Designing a nanobody against a bacterial carrier domain

A phenylalanine juts from a helix of the target, a bacterial carrier domain-containing protein, and the starting nanobody gathers around its ring. All structures and binding outcomes here are computed, with no affinity measurements behind them.

Target sequence: MTLDRNNLLNYFQKHMGLDTHEIDDETRLFSSGLLDSFSMVDLIFFIEENAKFRVKPTEVNLDNLDSIQRILNFTQARGE

Starting nanobody: DVQLVESGGGLVQPGGSLRLSCAASGDIIIFDDMGWYRQAPGKQRELVATIYSDGSTKYADSVKGRFTISRDNAKNTVYLQMNSLRPEDTAVYYCNALNIDDGGSFYHYWGQGTLVTVSS

Computed backbone of the complex, before any changes:
Amino acid sequence: MTLDRNNLLNYFQKHMGLDTHEIDDETRLFSSGLLDSFSMVDLIFFIEENAKFRVKPTEVNLDNLDSIQRILNFTQARGE
Amino acid sequence: DVQLVESGGGLVQPGGSLRLSCAASGDIIIFDDMGWYRQAPGKQRELVATIYSDGSTKYADSVKGRFTISRDNAKNTVYLQMNSLRPEDTAVYYCNALNIDDGGSFYHYWGQGTLVTVSS
């Protein structure tokens, strides 16, 4: 099972207080400073809970997680 | 290989104080950000306090005004001063530390936890 865009936007708005009206799928989330490093840890917990797989330590990086599009691509690849 | 080792947990009466410490052992790594999580029986793990490389801090609403996080970069150690403890603070407390390399990879490290019990 993979996350979808709406689940992810909802999570960012409600749990991290991110103004989702100001971001698109390619907006950098962590490298831009919009979300802090501990938001990355919490995002991993959310992914594991909702997508039902364990994120490997080597997968925790900006290439996989620094935008909505990257997160969706990452979770879809693990869902296959 | 890096290990985080928590200490300072124990049994304390309501209203009491404890000071938790978390130190790295093994490889010499300078952590960017450090923090404390806790998990009470039957509950989800929650972020308690964070301290960033610039010295700024954040706290969960449930502990604001009672807990203080601090760090000693020379010792690669993070502390949690817990005052005015309540029974609902009873949990296993976990130290967490983050390292971000110049390639954009996030490394996060966890301790094994230290039990804090607040009970008469």
């Amino acid at each position: 099972m993979t996350l979808d865009r709406n689940n992810l936007l909802n999570y960012f708005q409600k749990h991290m207080g991110l103004d989702t009206h100001e971001i698109d799928d390619e907006t950098r989330l962590f490298s831009s400073g919009l979300l802090d490093s501990f938001s990355m840890v919490d995002l991993i917990f959310f992914i594991e809970e909702n997508a039902k797989f364990r994120v490997k330590p080597t997968e925790v990086n900006l290439d996989n997680l620094d935008s909505i599009q990257r997160i969706l691509n990452f979770t879809q690849a693990r869902g296959e | 290989d890096v290990q985080l080792v928590e200490s300072g947990g124990g049994l304390v009466q309501p209203g009491g104080s404890l000071r938790l410490s978390c130190a790295a052992s093994g490889d010499i790594i300078i952590f960017d950000d450090m923090g404390w999580y806790r998990q009470a029986p039957g509950k989800q793990r929650e972020l308690v306090a964070t301290i960033y490389s610039d010295g700024s801090t954040k706290y969960a609403d449930s502990v604001k005004g009672r807990f203080t996080i601090s760090r000693d970069n020379a010792k690669n150690t993070v502390y949690l001063q817990m005052n005015s403890l309540r029974p609902e603070d009873t949990a296993v407390y976990y130290c967490n530390a983050l390292n971000i390399d110049d390639g954009g990879s996030f490394y996060h490290y966890w301790g094994q936890g230290t039990l804090v019990t607040v009970s008469s």

Numbering runs sequentially along each chain, without an antibody scheme. The phenylalanine is the target's Phe38, on a helical face with Ser37, Met40, Val41, Asp42 and Phe45, beside loop residues Asp36, Val60, Asn61 and Leu62. Each step makes replacements in the nanobody and is compared with the parent sequence, the best design up to that point.

1. Is the Asp33→Ile/Lys58→Asn variant worth synthesizing for tighter binding? No, it is predicted to bind worse. In the parent, Asp33 of CDR1 hydrogen-bonds to the target's Ser37 and rests against Phe38, while Lys58 of CDR2 forms a salt bridge with the target's Asp36. Isoleucine cannot make that hydrogen bond, and asparagine has no charge. The variant finds no reliable placement, and either loss could be responsible. The parent stays.

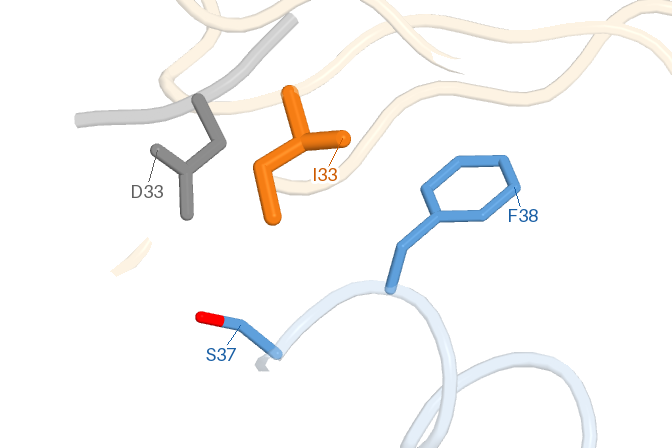
Asp33→Ile beside the target's Ser37 and Phe38, with the old side chain gray, the new one orange and target residues blue. Only one of the repeated predictions is pictured each time, with dashes for its possible hydrogen bonds; a bond that most other predictions lack is treated as absent in the text.

2. Before Gly35→Asp/Ser105→Gly goes on the order sheet, does it hurt binding? Yes, predicted binding suffers. Gly35 of CDR1 grazes the target's Phe38, and Ser105 of CDR3 brushes its Val60 and Asn61. The variant has no dependable binding geometry. A carboxylate may sit badly beside the ring, or glycine may loosen CDR3, but this step cannot separate the two. Neither is kept.

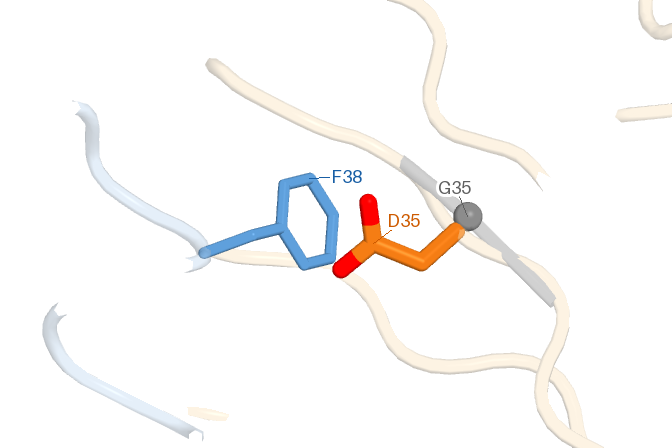
Gly35→Asp near the target's Phe38, with the variant overlaid on the parent's pose.

3. How would you characterise the effect of Leu98→Ile? It is highly favourable: predicted binding improves greatly. Both side chains lie against the target's Ser37, Phe38 and Val41 from this CDR3 position, and the binder's His108 now also meets Val41. Isoleucine is as hydrophobic as leucine but branches nearer the backbone, which may fit the helix more snugly or steady the loop. This variant becomes the parent sequence.

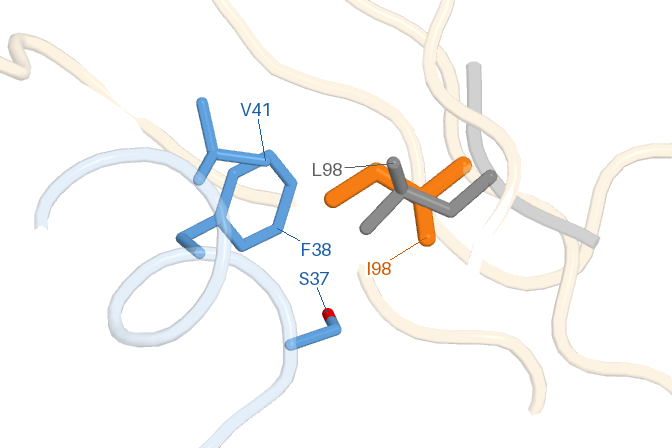
Leu98→Ile with the target's Ser37, Phe38 and Val41.

4. Does Asn96→Val/Ile98→Tyr make the nanobody a weaker binder? Yes, a far weaker one by prediction. The parent's Asn96, in CDR3, only skims the target's Phe38 and Val41, whereas Ile98 presses against both and against Ser37. No convincing complex emerges for the variant. Tyrosine may be too bulky here, though the valine could share the blame. The parent is unchanged.

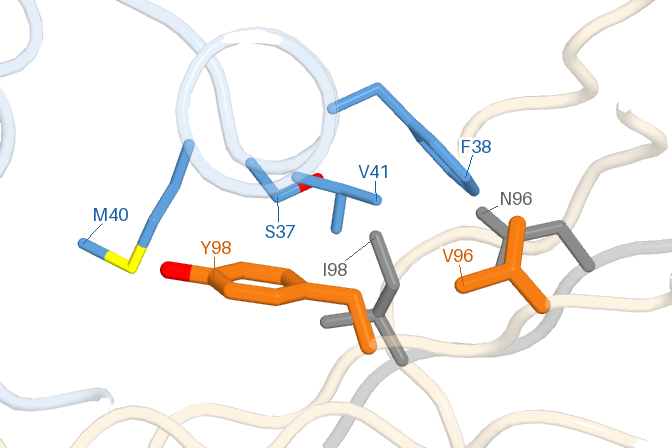
Asn96→Val/Ile98→Tyr with the target's Ser37, Phe38, Met40 and Val41.

5. Would Ile98→Val be worth making? No, it is expected to bind much worse, and it is dropped. Valine keeps the branching of isoleucine but is a carbon shorter, and the model no longer places the nanobody with confidence. Branching alone is apparently insufficient: the side chain probably also needs the reach to fill the space against the target's Ser37, Phe38 and Val41.

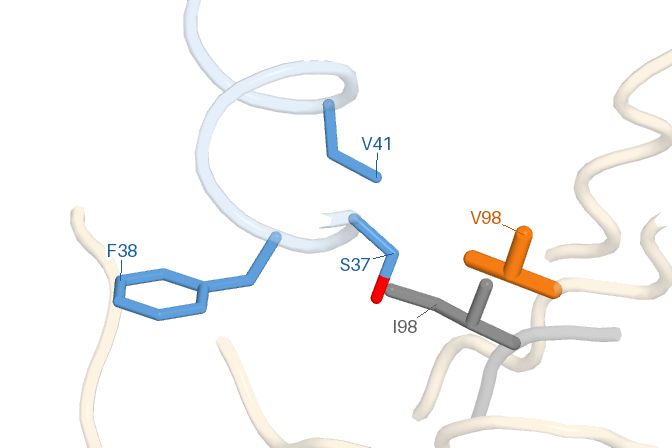
Ile98→Val next to the target's Ser37, Phe38 and Val41.

6. Would ordering Asp33→Thr cost any binding? Yes, a great deal in the prediction. Aspartate hydrogen-bonds to the target's Ser37 while touching Phe38, and with threonine the docking becomes uncertain. Threonine can form hydrogen bonds too, but it is uncharged and holds its oxygen closer to the backbone, so it may miss the serine. Asp33 stays.

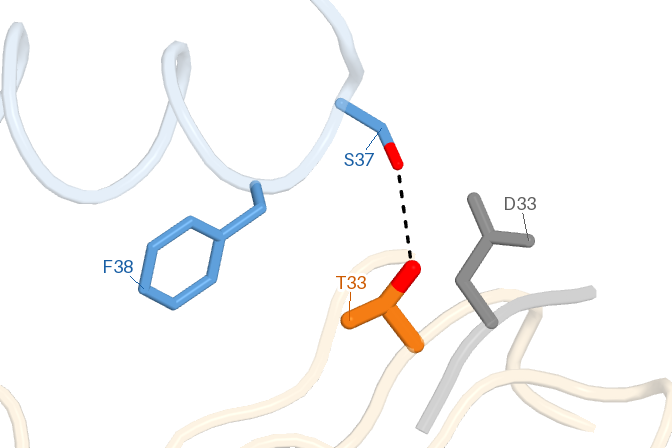
Asp33→Thr beside the target's Ser37 and Phe38.

7. What effect does Ile98→Pro have? A very unfavourable one: modelled binding falls sharply. The isoleucine's contacts with the target's Ser37, Phe38 and Val41 give way to an unsettled complex. Proline is nonpolar, but it reaches less far, lacks a backbone NH and restricts the chain, so it may both underfill the site and distort CDR3. Ile98 is retained.

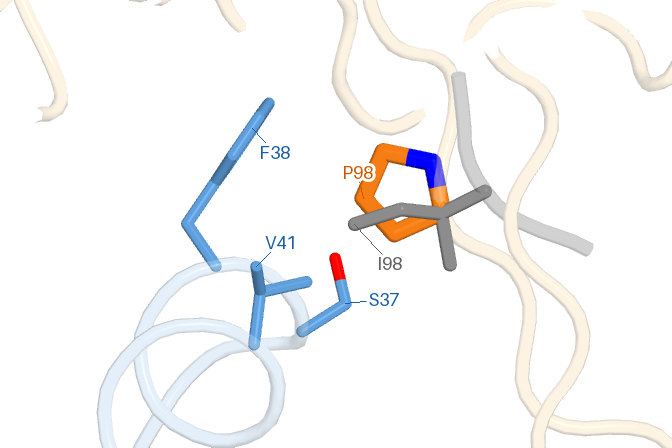
Ile98→Pro facing the target's Ser37, Phe38 and Val41.

8. Does Gly35→Leu weaken the binder? Yes, it is predicted to be much weaker, and it is set aside. The glycine lies just within reach of the target's Phe38, and the leucine variant has no trustworthy pose. Taken with the aspartate in step 2, this suggests that the absence of a side chain leaves room for the ring, and that even a hydrophobic group crowds it.

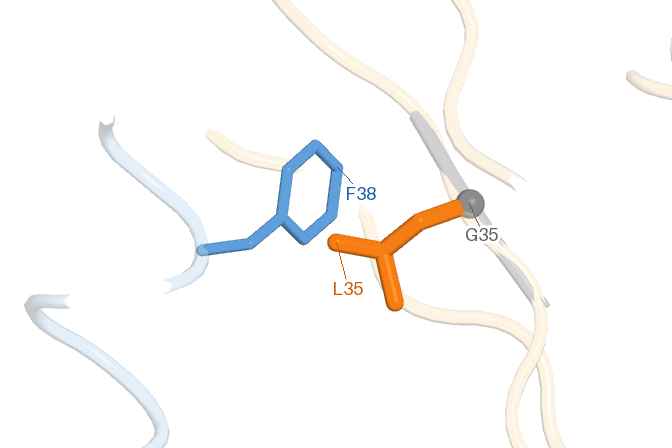
Gly35→Leu near the target's Phe38, superimposed on the parent's pose.

9. If tighter binding is the goal, does Phe106→Arg merit synthesis? No, the computed binding is far worse. Phe106 of CDR3 lays its ring against the target's Ser37, Met40 and Leu62, and its backbone hydrogen-bonds to that of Val60. With arginine, no clear arrangement is found. A flexible, charged side chain is probably a poor substitute on this largely nonpolar patch. The parent stands.

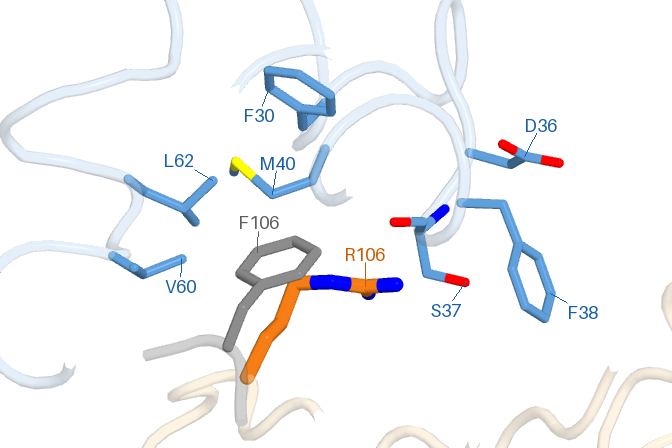
Phe106→Arg overlaid on the parent's pose, with target residues including Ser37, Met40, Val60 and Leu62.

10. Before Asp33→Glu is ordered, should any harm to binding be expected? Yes, predicted binding suffers badly. Glutamate preserves the charge, yet the parent's contacts with the target's Ser37 and Phe38 are replaced by no dependable pose. The extra carbon may push the carboxylate out of position. Alongside the threonine result, this points to a need for aspartate's particular geometry, and Asp33 remains.

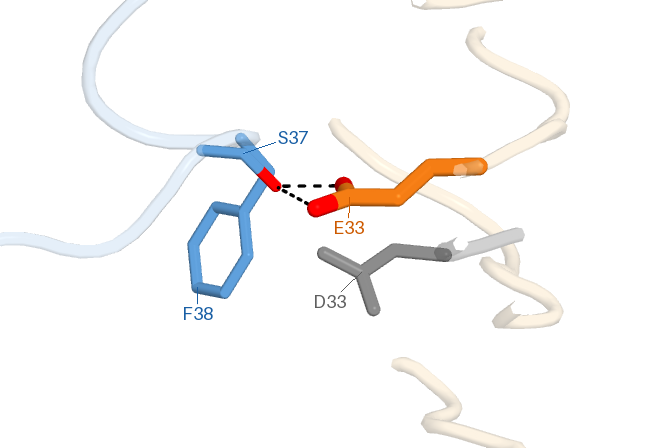
Asp33→Glu with the target's Ser37 and Phe38.

11. How is Phe106→Ile best described? As strongly unfavourable, with a large drop in predicted binding. Isoleucine is hydrophobic, but it lacks the broad, flat face that phenylalanine presents to the target's Ser37, Met40 and Leu62, and the variant cannot be positioned reliably. Since arginine also fares badly, ring shape seems to matter here. The replacement is discarded.

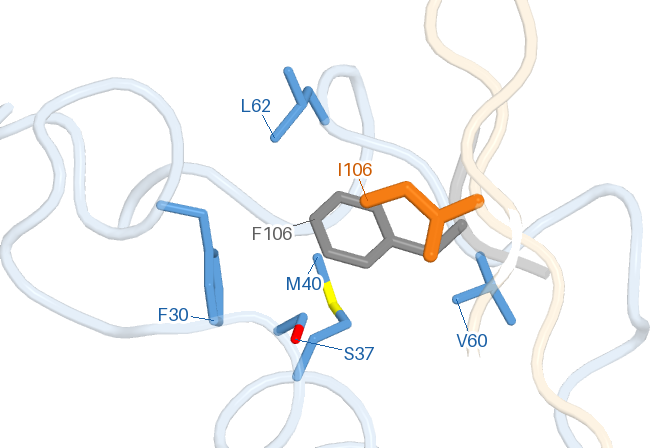
Phe106→Ile laid over the parent's pose, near the target's Phe30, Ser37, Met40, Val60 and Leu62.

12. Is the nanobody a weaker binder with Ile100→Met? No, predicted binding is about the same. Ile100 of CDR3 makes only glancing contact with the target's Ser37, and methionine makes no lasting contact with the target. The position appears peripheral, so exchanging these nonpolar side chains matters little. With nothing gained, the parent stays.

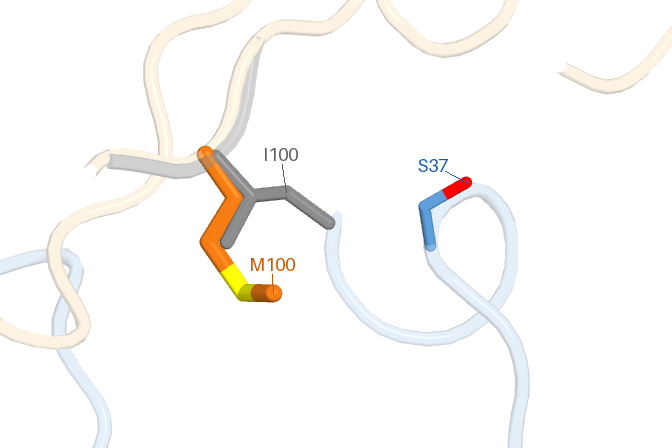
Ile100→Met near the target's Ser37.

13. Is Gly104→Met/Ser105→Leu a variant worth synthesizing? No, it is expected to bind worse. In CDR3, Met104 keeps the glycine's backbone hydrogen bond to the target's Leu62 and adds side-chain contact with it. Leu105 leans on the target's Thr58, whereas serine lightly met Val60 and Asn61. These added contacts do not explain the decline, and neither replacement is carried forward.

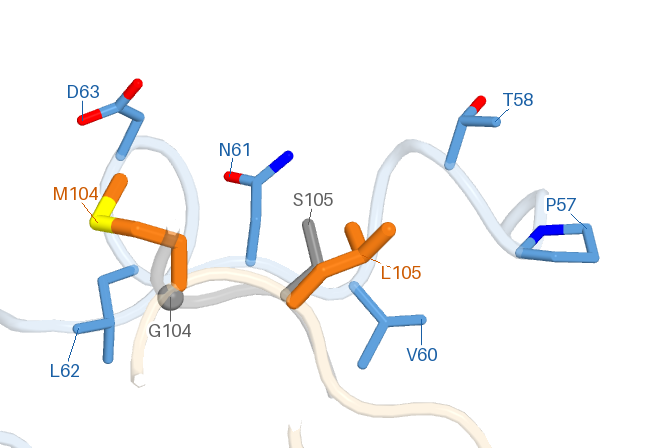
Gly104→Met/Ser105→Leu along the target's Pro57, Thr58 and Val60 through Asp63.

14. If Asn96→Tyr goes on the order sheet, does binding pay a price? Yes, it suffers in the model. Asparagine grazes the target's Phe38 and Val41, while tyrosine settles on Val41 and the interface shifts. The binder's framework residues Tyr37, Gln44 and Arg45 gain contacts with the target's Phe45, Glu49 and Glu48 respectively, the last a salt bridge. However, the binder's Asp33 and Tyr37 lose Phe38, and Tyr37 loses its hydrogen bond to the target's Asp42. The larger ring seems to trade central contacts for outlying ones, so Asn96 stays.

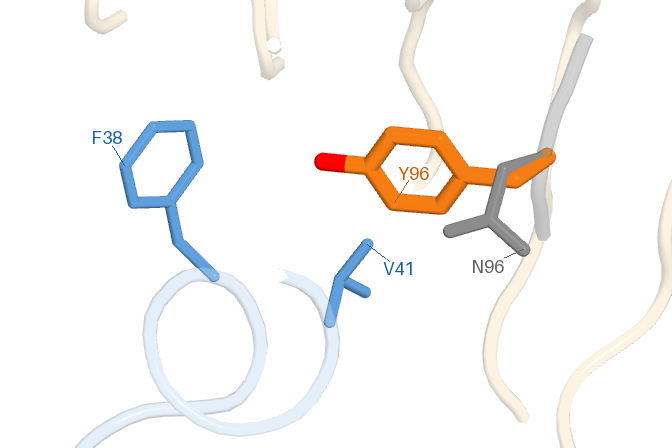
Asn96→Tyr with the target's Phe38 and Val41, the parent overlaid on the new pose.

15. How would you sum up Thr50→Phe? It is very unfavourable: predicted binding is much poorer. Thr50 of CDR2 already sits against the target's Phe38, and the variant yields no credible complex. Aromatic rings can stack well, but this one probably claims space that the target's ring needs. The threonine is kept.

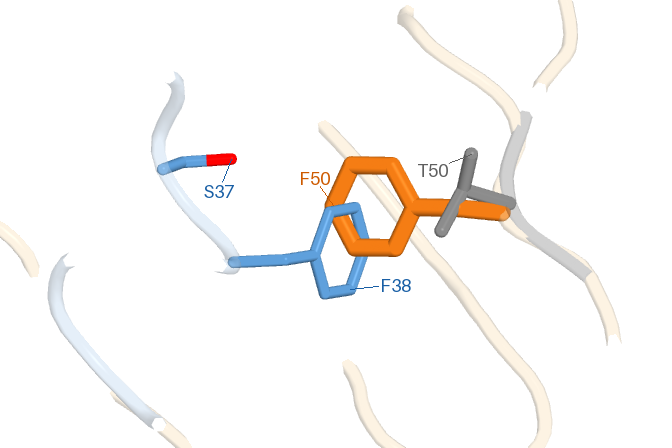
Thr50→Phe superimposed on the parent's pose, beside the target's Ser37 and Phe38.

16. Does Ser105→Leu on its own make a weaker binder? Yes, weaker by prediction, and it is not adopted. Leucine again exchanges the serine's faint contact with the target's Val60 and Asn61 for Thr58, and the binder's Phe106 now nestles against Val60. The contacts offer no clear cause, though a greasy side chain may suit this edge poorly. Leucine could thus account for step 13, leaving the effect of Met104 unresolved.

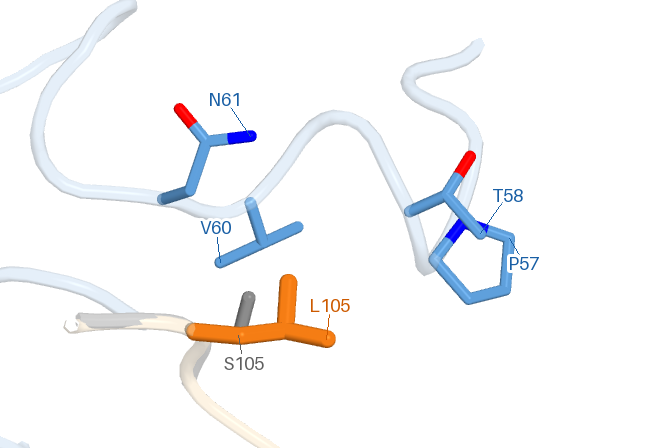
Ser105→Leu near the target's Pro57, Thr58, Val60 and Asn61.

17. Does Ile98→Asp/Phe106→Trp deserve synthesis as a route to tighter binding? No, it is predicted to bind far worse. In the parent, Ile98 covers the target's Ser37, Phe38 and Val41, and Phe106 covers Ser37, Met40 and Leu62. The variant has no well-defined pose. Burying a charge at position 98 is a plausible cause, and tryptophan may be oversized, but neither is tested alone. Both are dropped.

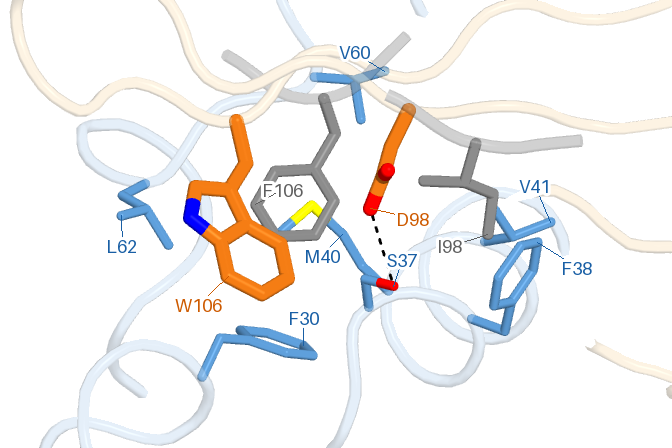
Ile98→Asp/Phe106→Trp with target residues including Ser37, Phe38, Met40, Val41 and Leu62.

18. Before Phe106→Tyr is ordered, does it hurt binding? No, it is predicted to help greatly. Tyrosine preserves the ring contacts with the target's Ser37, Met40 and Leu62 and the backbone hydrogen bond to Val60. Elsewhere, the binder's Tyr37 gains contact with Val41, and its His108 with Met40. The hydroxyl shows no hydrogen bond to the target, so the benefit may come from subtly better seating. This variant becomes the parent sequence.

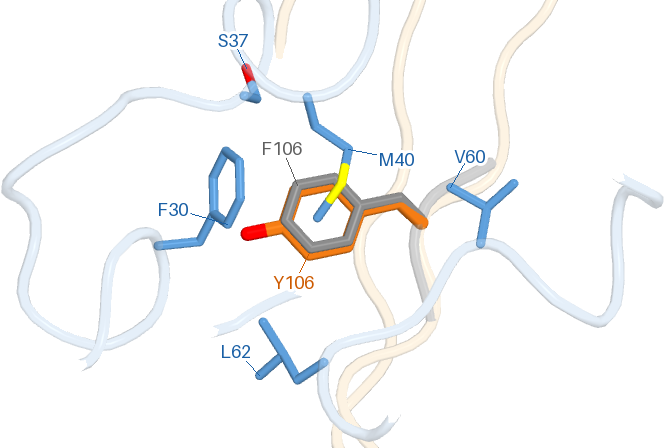
Phe106→Tyr among the target's Phe30, Ser37, Met40, Val60 and Leu62.

19. How would you characterise Ser105→Asn/His108→Ile? It is favourable: predicted binding improves. Asn105, like serine, just brushes the target's Val60 and Asn61. In the same loop, Ile108 rests on the target's Val41, where histidine met both Met40 and Val41. The binder's Tyr106 adds contact with Val60, while its Tyr37 loses Phe38. Isoleucine may suit the nonpolar valine better, but neither replacement can be credited alone. Both are carried forward.

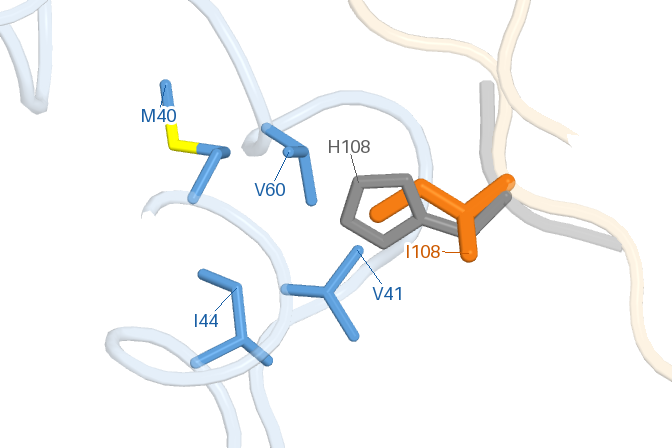
His108→Ile with the target's Met40, Val41, Ile44 and Val60.

The best design overall carries Leu98→Ile/Ser105→Asn/Phe106→Tyr/His108→Ile. It is predicted to bind far better than the starting nanobody, and its interface is modelled with confidence.

Final nanobody: DVQLVESGGGLVQPGGSLRLSCAASGDIIIFDDMGWYRQAPGKQRELVATIYSDGSTKYADSVKGRFTISRDNAKNTVYLQMNSLRPEDTAVYYCNAINIDDGGNYYIYWGQGTLVTVSS

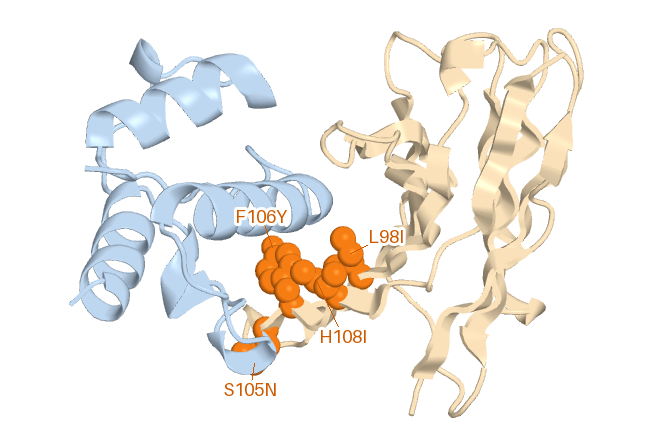
The whole final complex, with the target pale blue, the binder pale orange and the side chains that differ from the start as orange spheres.

Against this target, the predictions favor a close, uncrowded fit around Phe38, supplied by the binder's Asp33, Leu47, Thr50, Tyr52 and Ile98, with Gly35 leaving room. They favor isoleucine at binder position 98, against the target's Ser37, Phe38 and Val41, and a six-membered aromatic ring at 106, preferably tyrosine, over its Ser37, Met40, Val60 and Leu62. Polar Asn105 and nonpolar Ile108 are favored as a pair.

The best model also keeps precise polar links: the binder's Asp33 to the target's Ser37, Tyr52 and Lys58 to its Asp36, Tyr37 to its Asp42, and the backbones of Gly104 and Tyr106 to its Leu62 and Val60. The binder's Trp110 and Arg45 cover the target's Phe45, although these framework contacts are never varied directly.

The predictions disfavor added bulk at binder positions 35, 50 and 96, a shorter side chain at 98, loss of the ring at 106, leucine at 105, and even close substitutes for Asp33. They favor small refinements of shape at existing contacts over larger side chains that merely touch more of the target.